# Fitting a minibinder to the strands of a phage tail protein

An exposed strand poses two chemical problems. Its backbone needs hydrogen-bond partners in the right places, while its greasy side chains need cover from water. Here a 63-residue minibinder faces both on the minor tail protein gp31 C-terminal domain-containing protein. All structures and outcomes below are computed, and none has been checked by experiment.

Target sequence: MADLLVGYDPAQPAGSRFSPEVRAEIAEVAPDNIENGSVTTAKLANDAVTGDKLAPGAVGSAEIAQNGVASTNLASDAVTTTKLADDAVTAAKAGLGVPTAHDASGNPISIDFVPITAAAYGAISSPDPNTIYLISDT

Starting binder: SLKRIKIPKEDLDPTKDLKISFEKDGIEKYVTIPKDLAKELGLFNGVEVISEDNEPIIIRPLN

Residues numbered 96 and above belong to the target, and lower numbers to the binder. Each step alters the running best, which begins as the starting binder.

## 1. Positions 32, 33 and 37

Q: What do Thr32Val, Ile33Val and Leu37Ile do? Thr32 pairs backbones with Thr100, Ile33 grazes Pro99 and Leu134, and helical Leu37 touches Leu96 and Pro99.

A: They bring a predicted loss. Val32 keeps its pairing, but Val33 has no stable contact, and Ile37 loses Leu96, including a backbone hydrogen bond. Branching near the backbone may suit this helix position poorly.

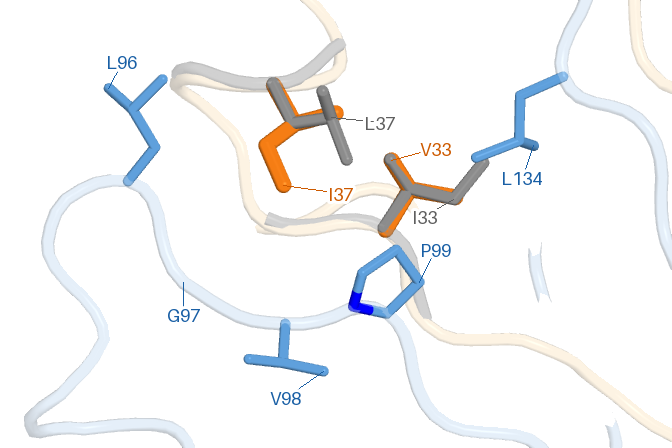
Leu37Ile and Ile33Val near Leu96, Pro99 and Leu134, with old side chains gray, new ones orange and target residues blue. The close-ups each come from a single predicted structure, whose polar contacts are dashed; the text goes by what most predictions agree on, which may be fewer bonds.

## 2. Positions 29, 30 and 41

Q: How about Lys29Arg, Tyr30Val and Leu41Ile? Lys29 touches Ile109, Tyr30 rests against His102 and Asp103, and Leu41 meets Leu134 and Ser136.

A: The prediction is essentially unchanged, so the running best stays. Arg29 and Ile41 keep their partners, plausibly because they resemble their predecessors. Val30 retains only the backbone bond to His102.

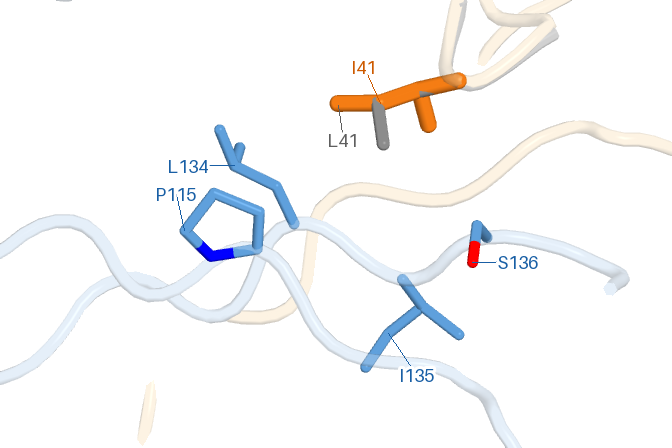
Leu41Ile beside Pro115, Leu134 and Ser136.

## 3. Positions 40, 41 and 54

Q: What follows from Glu40Trp, Leu41Asn and Asn54Val? Glu40 leans on Leu96, Leu41 on Leu134 and Ser136, and Asn54 brushes Pro129.

A: A predicted loss follows. Trp40 finds no lasting partner, Asn41 keeps only Leu134, and Val54 remains marginal. A polar amide is probably poor cover for a greasy patch.

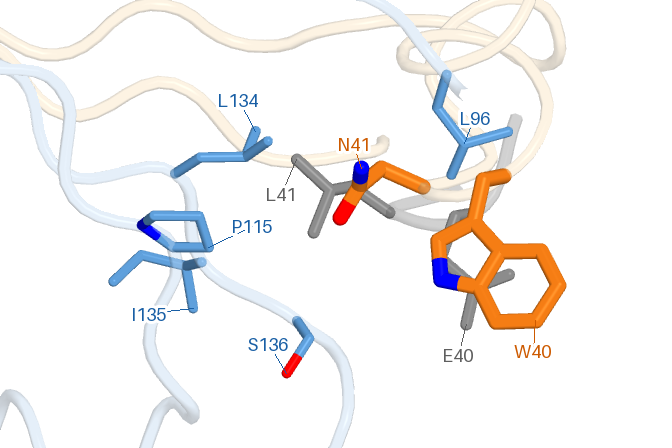
Leu41Asn and Glu40Trp near Leu96, Leu134 and Ser136.

## 4. Positions 32, 33 and 61

Q: What happens with Thr32Gln, Ile33Phe and Pro61His? Thr32 bonds to Thr100, Ile33 skims Pro99 and Leu134, and Pro61 sits against Ile135.

A: No clear gain or loss is predicted, and nothing carries forward. Gln32 keeps the backbone bond and Phe33 settles against Pro99, but His61 only grazes Ile135 and Pro34 loses Pro99. These shifts may cancel.

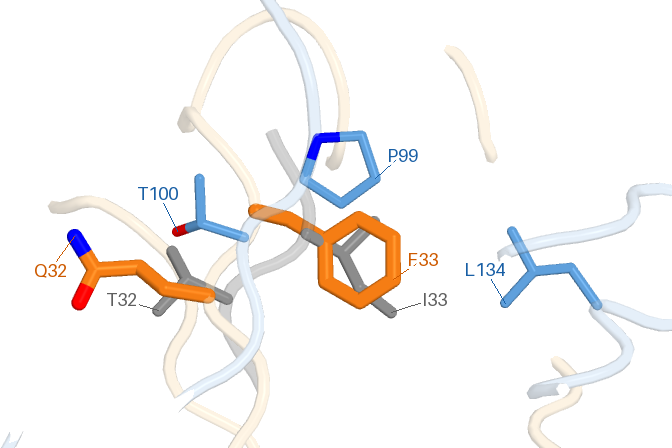
Thr32Gln and Ile33Phe near Pro99, Thr100 and Leu134.

## 5. Positions 28, 34 and 59

Q: What of Glu28Val, Pro34Leu and Ile59Met? Glu28 pairs backbones with Ala104, Pro34 lies along Gly97, Val98 and Pro99, and Ile59 touches Ile132 and Leu134.

A: The result is a predicted loss. Met59 preserves its contacts, but Val28 drops its bond and Leu34 holds only Gly97. Proline's compact ring may fit this target loop better.

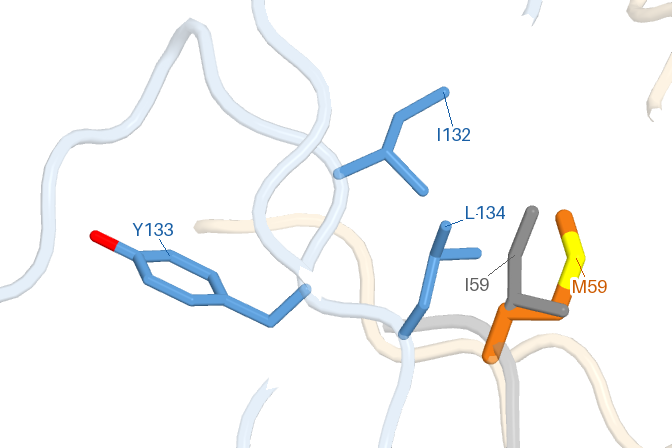
Ile59Met beside Ile132, Tyr133 and Leu134.

## 6. Positions 12, 30 and 55

Q: How do Leu12Ile, Tyr30Pro and Glu55Lys fare? Leu12 has no regular partner, Tyr30 meets His102 and Asp103, and Glu55 brushes Pro129.

A: They give a predicted loss. Pro30 still bonds to His102, but its neighbors Glu28 and Lys29 lose the Ala104 bond and the Ile109 contact. Proline probably distorts the strand.

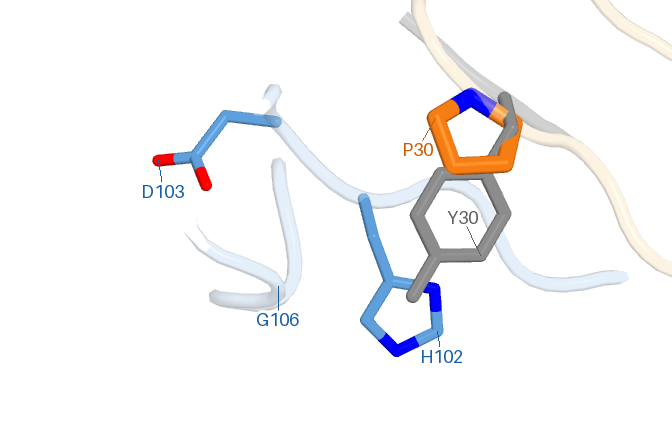
Tyr30Pro near His102, Asp103 and Gly106.

## 7. Positions 30, 57 and 59

Q: What do Tyr30Gln, Ile57Val and Ile59Val bring? Tyr30 touches His102 and Asp103, while the isoleucines pair backbones with Thr131, Tyr133 and Ile135 and cover Ile132 and Leu134.

A: A predicted gain makes this the running best. All three keep their backbone bonds, although Gln30 and Val59 shed some packing. Leu41 now reaches Pro115, and Lys24 bonds to Pro129's backbone. Smaller, strand-friendly valines may seat the binder better, but no change is tested alone.

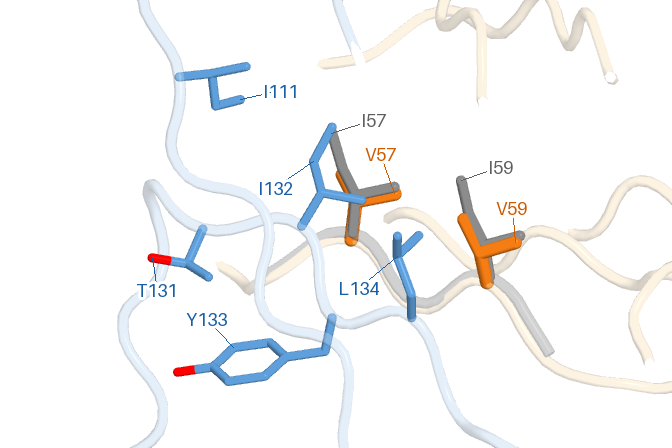
Ile59Val and Ile57Val along Thr131, Ile132, Tyr133 and Leu134.

## 8. Positions 32, 41 and 42

Q: Next, Thr32Tyr, Leu41Tyr and Gly42Ser? Thr32 pairs with Thr100 and Gly42 skims Asp137. Leu41 touches Pro115, Leu134 and Ser136 and pairs backbones with Asp137.

A: This step is a predicted loss. Tyr32 adds His102 and Tyr41 adds Ile135, but the Asp137 bond disappears, and Ile58 and Arg60 lose Ile135. The ring at 41 may crowd out the binder's own strand.

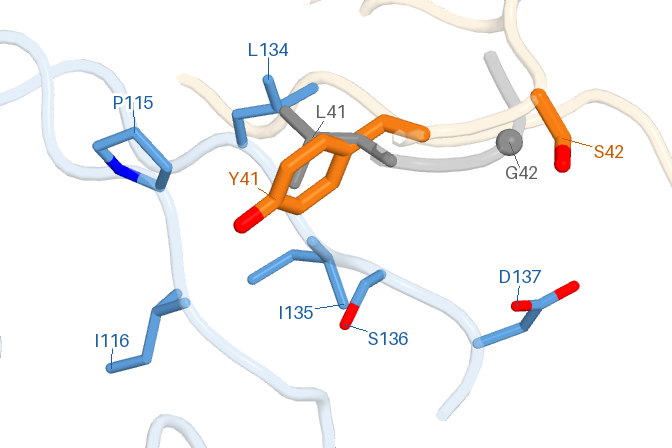
Leu41Tyr and Gly42Ser near Pro115, Leu134, Ile135 and Asp137.

## 9. Positions 29, 30 and 41

Q: What about Lys29Arg, Gln30Lys and Leu41Ala? Lys29 touches Ile109, Gln30 bonds to His102, and Leu41 spans Pro115, Leu134 and Ser136.

A: The predicted loss is large. Arg29 and Lys30 keep those contacts, whereas Ala41 retains only Leu134. A methyl group likely leaves too much uncovered, though the new charge at 30 could contribute.

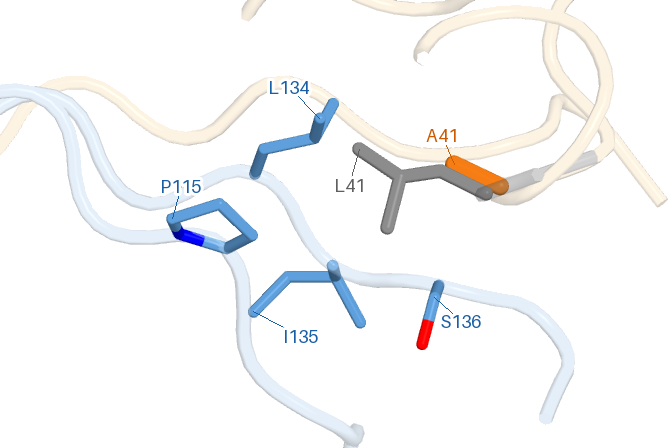
Leu41Ala beside Pro115, Leu134 and Ser136.

## 10. Positions 31, 41 and 58

Q: What comes of Val31Ile, Leu41Phe and Ile58Thr? Val31 meets Phe113, Leu41 covers Pro115, Leu134 and Ser136, and Ile58 touches Tyr121, Tyr133 and Ile135.

A: Together they yield a predicted loss. Ile31 adds Ala101 and Thr58 loses Tyr133. Like tyrosine, Phe41 gains Ile135 but forfeits the Asp137 bond, again suggesting that a ring is too bulky.

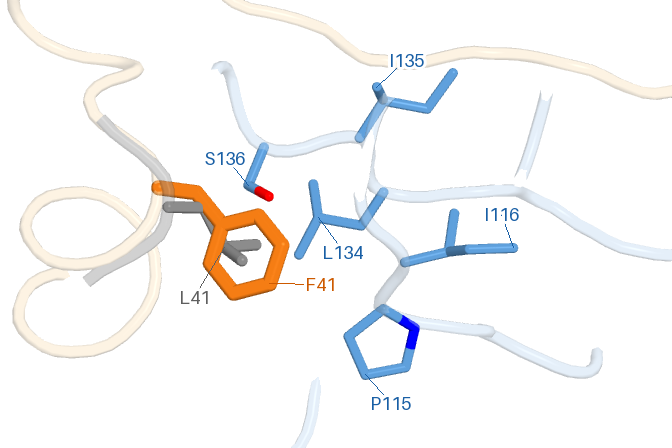
Leu41Phe near Pro115, Leu134, Ile135 and Ser136.

## 11. Positions 33, 37 and 58

Q: And Ile33Asp, Leu37Val and Ile58Val? Ile33 touches Leu134, Leu37 meets Leu96 and Pro99, and Ile58 lies against Tyr121, Tyr133 and Ile135.

A: A large predicted loss results, with the binder's placement too uncertain to read contacts. Burying a charge beside Leu134 is a plausible cause, and the shorter valines may compound it.

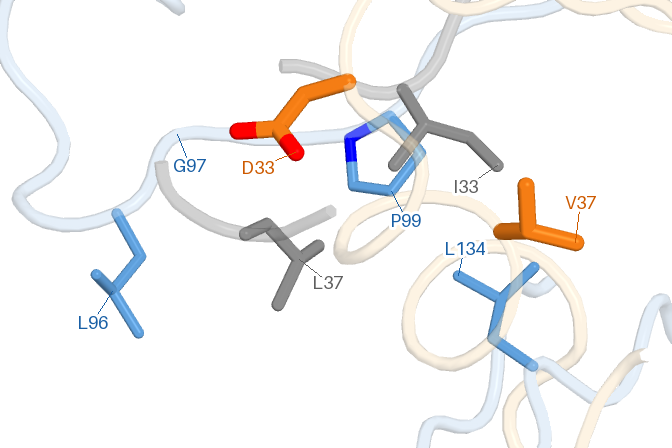
Leu37Val and Ile33Asp, overlaid on the earlier design's pose, near Leu96, Pro99 and Leu134.

## 12. Positions 30, 55 and 56

Q: What do Gln30Val, Glu55Lys and Pro56Gln do? Gln30 pairs with His102, Glu55 grazes Pro129, and loop residue Pro56 touches Pro127, Asp128, Pro129 and Tyr133.

A: They deliver a predicted gain, and all three join the running best. Val30 and Lys55 contact the same partners as before. Gln56 keeps Pro127 and Tyr133 and hydrogen-bonds to Tyr121, which may outweigh the packing it surrenders.

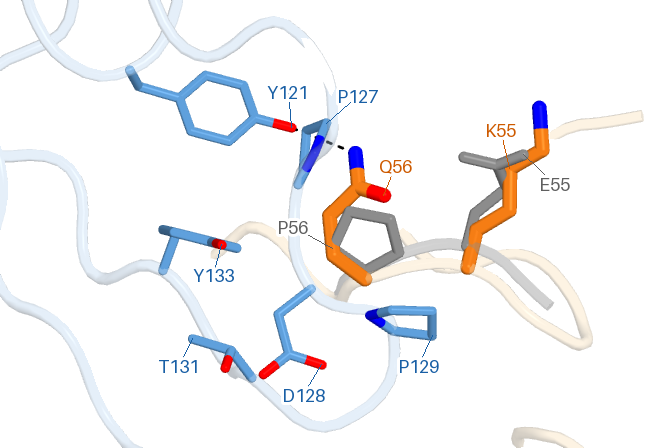
Pro56Gln and Glu55Lys near Tyr121, Pro127, Pro129 and Tyr133.

## 13. Positions 29, 30 and 40

Q: How do Lys29Tyr, Val30Phe and Glu40Met turn out? Lys29 touches Ile109, Val30 pairs backbones with His102, and Glu40 leans on Leu96.

A: The trio earns a predicted gain and becomes the running best. Phe30 adds Asp103 and Ala104, and Val31 reaches Ala101. Tyr29 and Met40 keep their greasy partners, which probably suit them better than they suit charged residues.

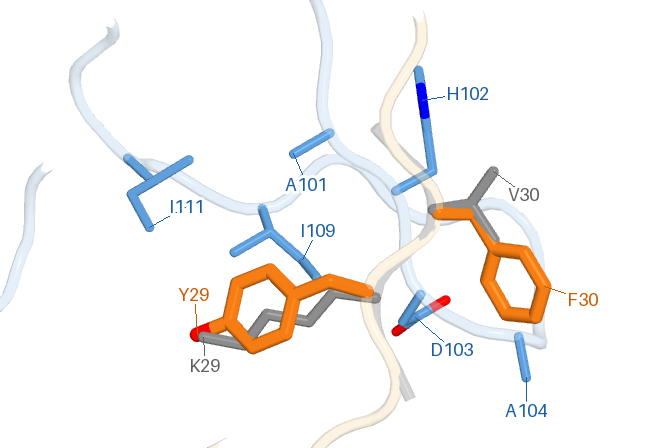
Val30Phe and Lys29Tyr near His102, Asp103, Ala104 and Ile109.

## 14. Positions 30, 37 and 61

Q: What follows Phe30Gln, Leu37Arg and Pro61Glu? Phe30 covers Asp103 and Ala104, Leu37 touches Leu96 and Pro99, and Pro61 meets Ile135, Ser136 and Asp137.

A: The design takes a predicted loss. Arg37 adds a bond to Gly97's backbone, but Gln30 keeps only its His102 pairing. Glu61 puts negative charge near Asp137, and repulsion may explain why Leu41 slips off Pro115 and Ser136.

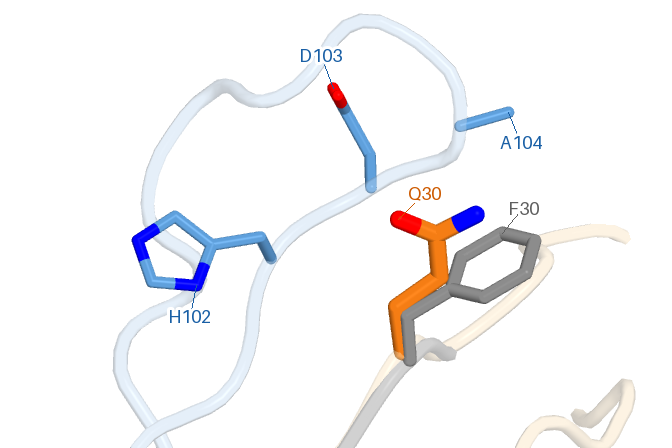
Phe30Gln beside His102, Asp103 and Ala104.

## 15. Positions 30, 40 and 56

Q: What of Phe30Tyr, Met40Ile and Gln56Ile? Phe30 touches Asp103 and Ala104, Met40 meets Leu96, and Gln56 bonds to Tyr121.

A: Here the predicted loss is large. Tyr30 trades Ala104 for His102, Ile40 keeps Leu96, and Ile56 cannot bond to Tyr121. That missing bond may matter, as may Leu41's loss of Pro115 and Asp137.

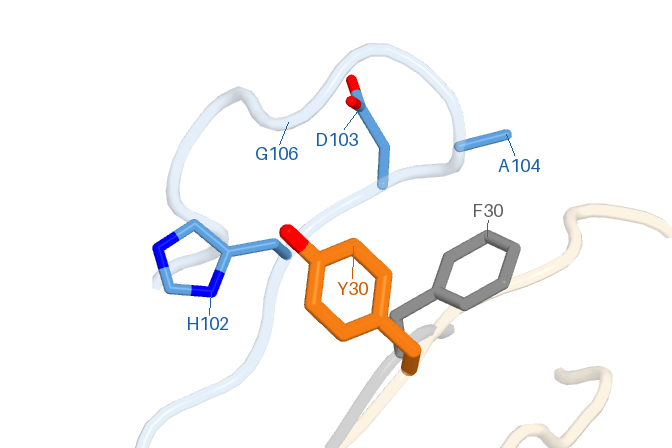
Phe30Tyr near His102, Asp103, Ala104 and Gly106.

## 16. Positions 29, 30 and 40

Q: What if Tyr29Lys, Phe30Tyr and Met40Glu restore the starting residues? Tyr29 touches Ile109, Phe30 covers Asp103 and Ala104, and Met40 meets Leu96.

A: Reverting gives a predicted loss, although backbone bonds form to Ala104 and Leu96. Lys29 and Glu40 keep their partners, but Tyr30 misses Ala104 and Val31 loses Ala101. Nonpolar cover seems to count for more here.

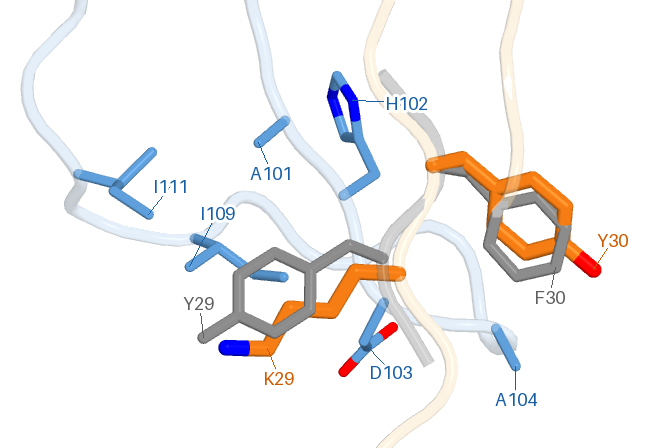
Phe30Tyr and Tyr29Lys near Ala101, Asp103, Ala104 and Ile109.

## What this target wants

The overall best comes from step 13, a large predicted gain over the start. It carries Lys29Tyr, Tyr30Phe, Glu40Met, Glu55Lys, Pro56Gln, Ile57Val and Ile59Val.

Final binder: SLKRIKIPKEDLDPTKDLKISFEKDGIEYFVTIPKDLAKMLGLFNGVEVISEDNKQVIVRPLN

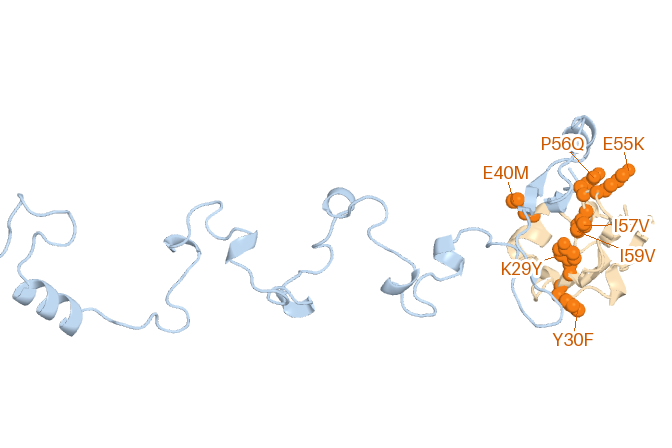
The final complex, with the target pale blue, the binder pale orange and side chains that differ from the start as orange spheres.

The predictions favor backbone pairing on two fronts: binder positions 30 and 32 with target His102 and Thr100, and 57 and 59 with Thr131, Tyr133 and Ile135. Around these, they favor rings at 29 and 30, valines at 57 and 59, and nonpolar side chains at 31, 33 and 58. Pro34, Leu37 and Met40 cover the target loop from Leu96 to Pro99. Position 41 appears to need a medium aliphatic side chain such as leucine, and 56 a hydrogen-bond partner for Tyr121.

The predictions disfavor proline at 30, charge at 33, branching near the backbone at 37, small, polar or aromatic residues at 41, and an acid at 61. Because the changes come in groups, each preference remains an inference.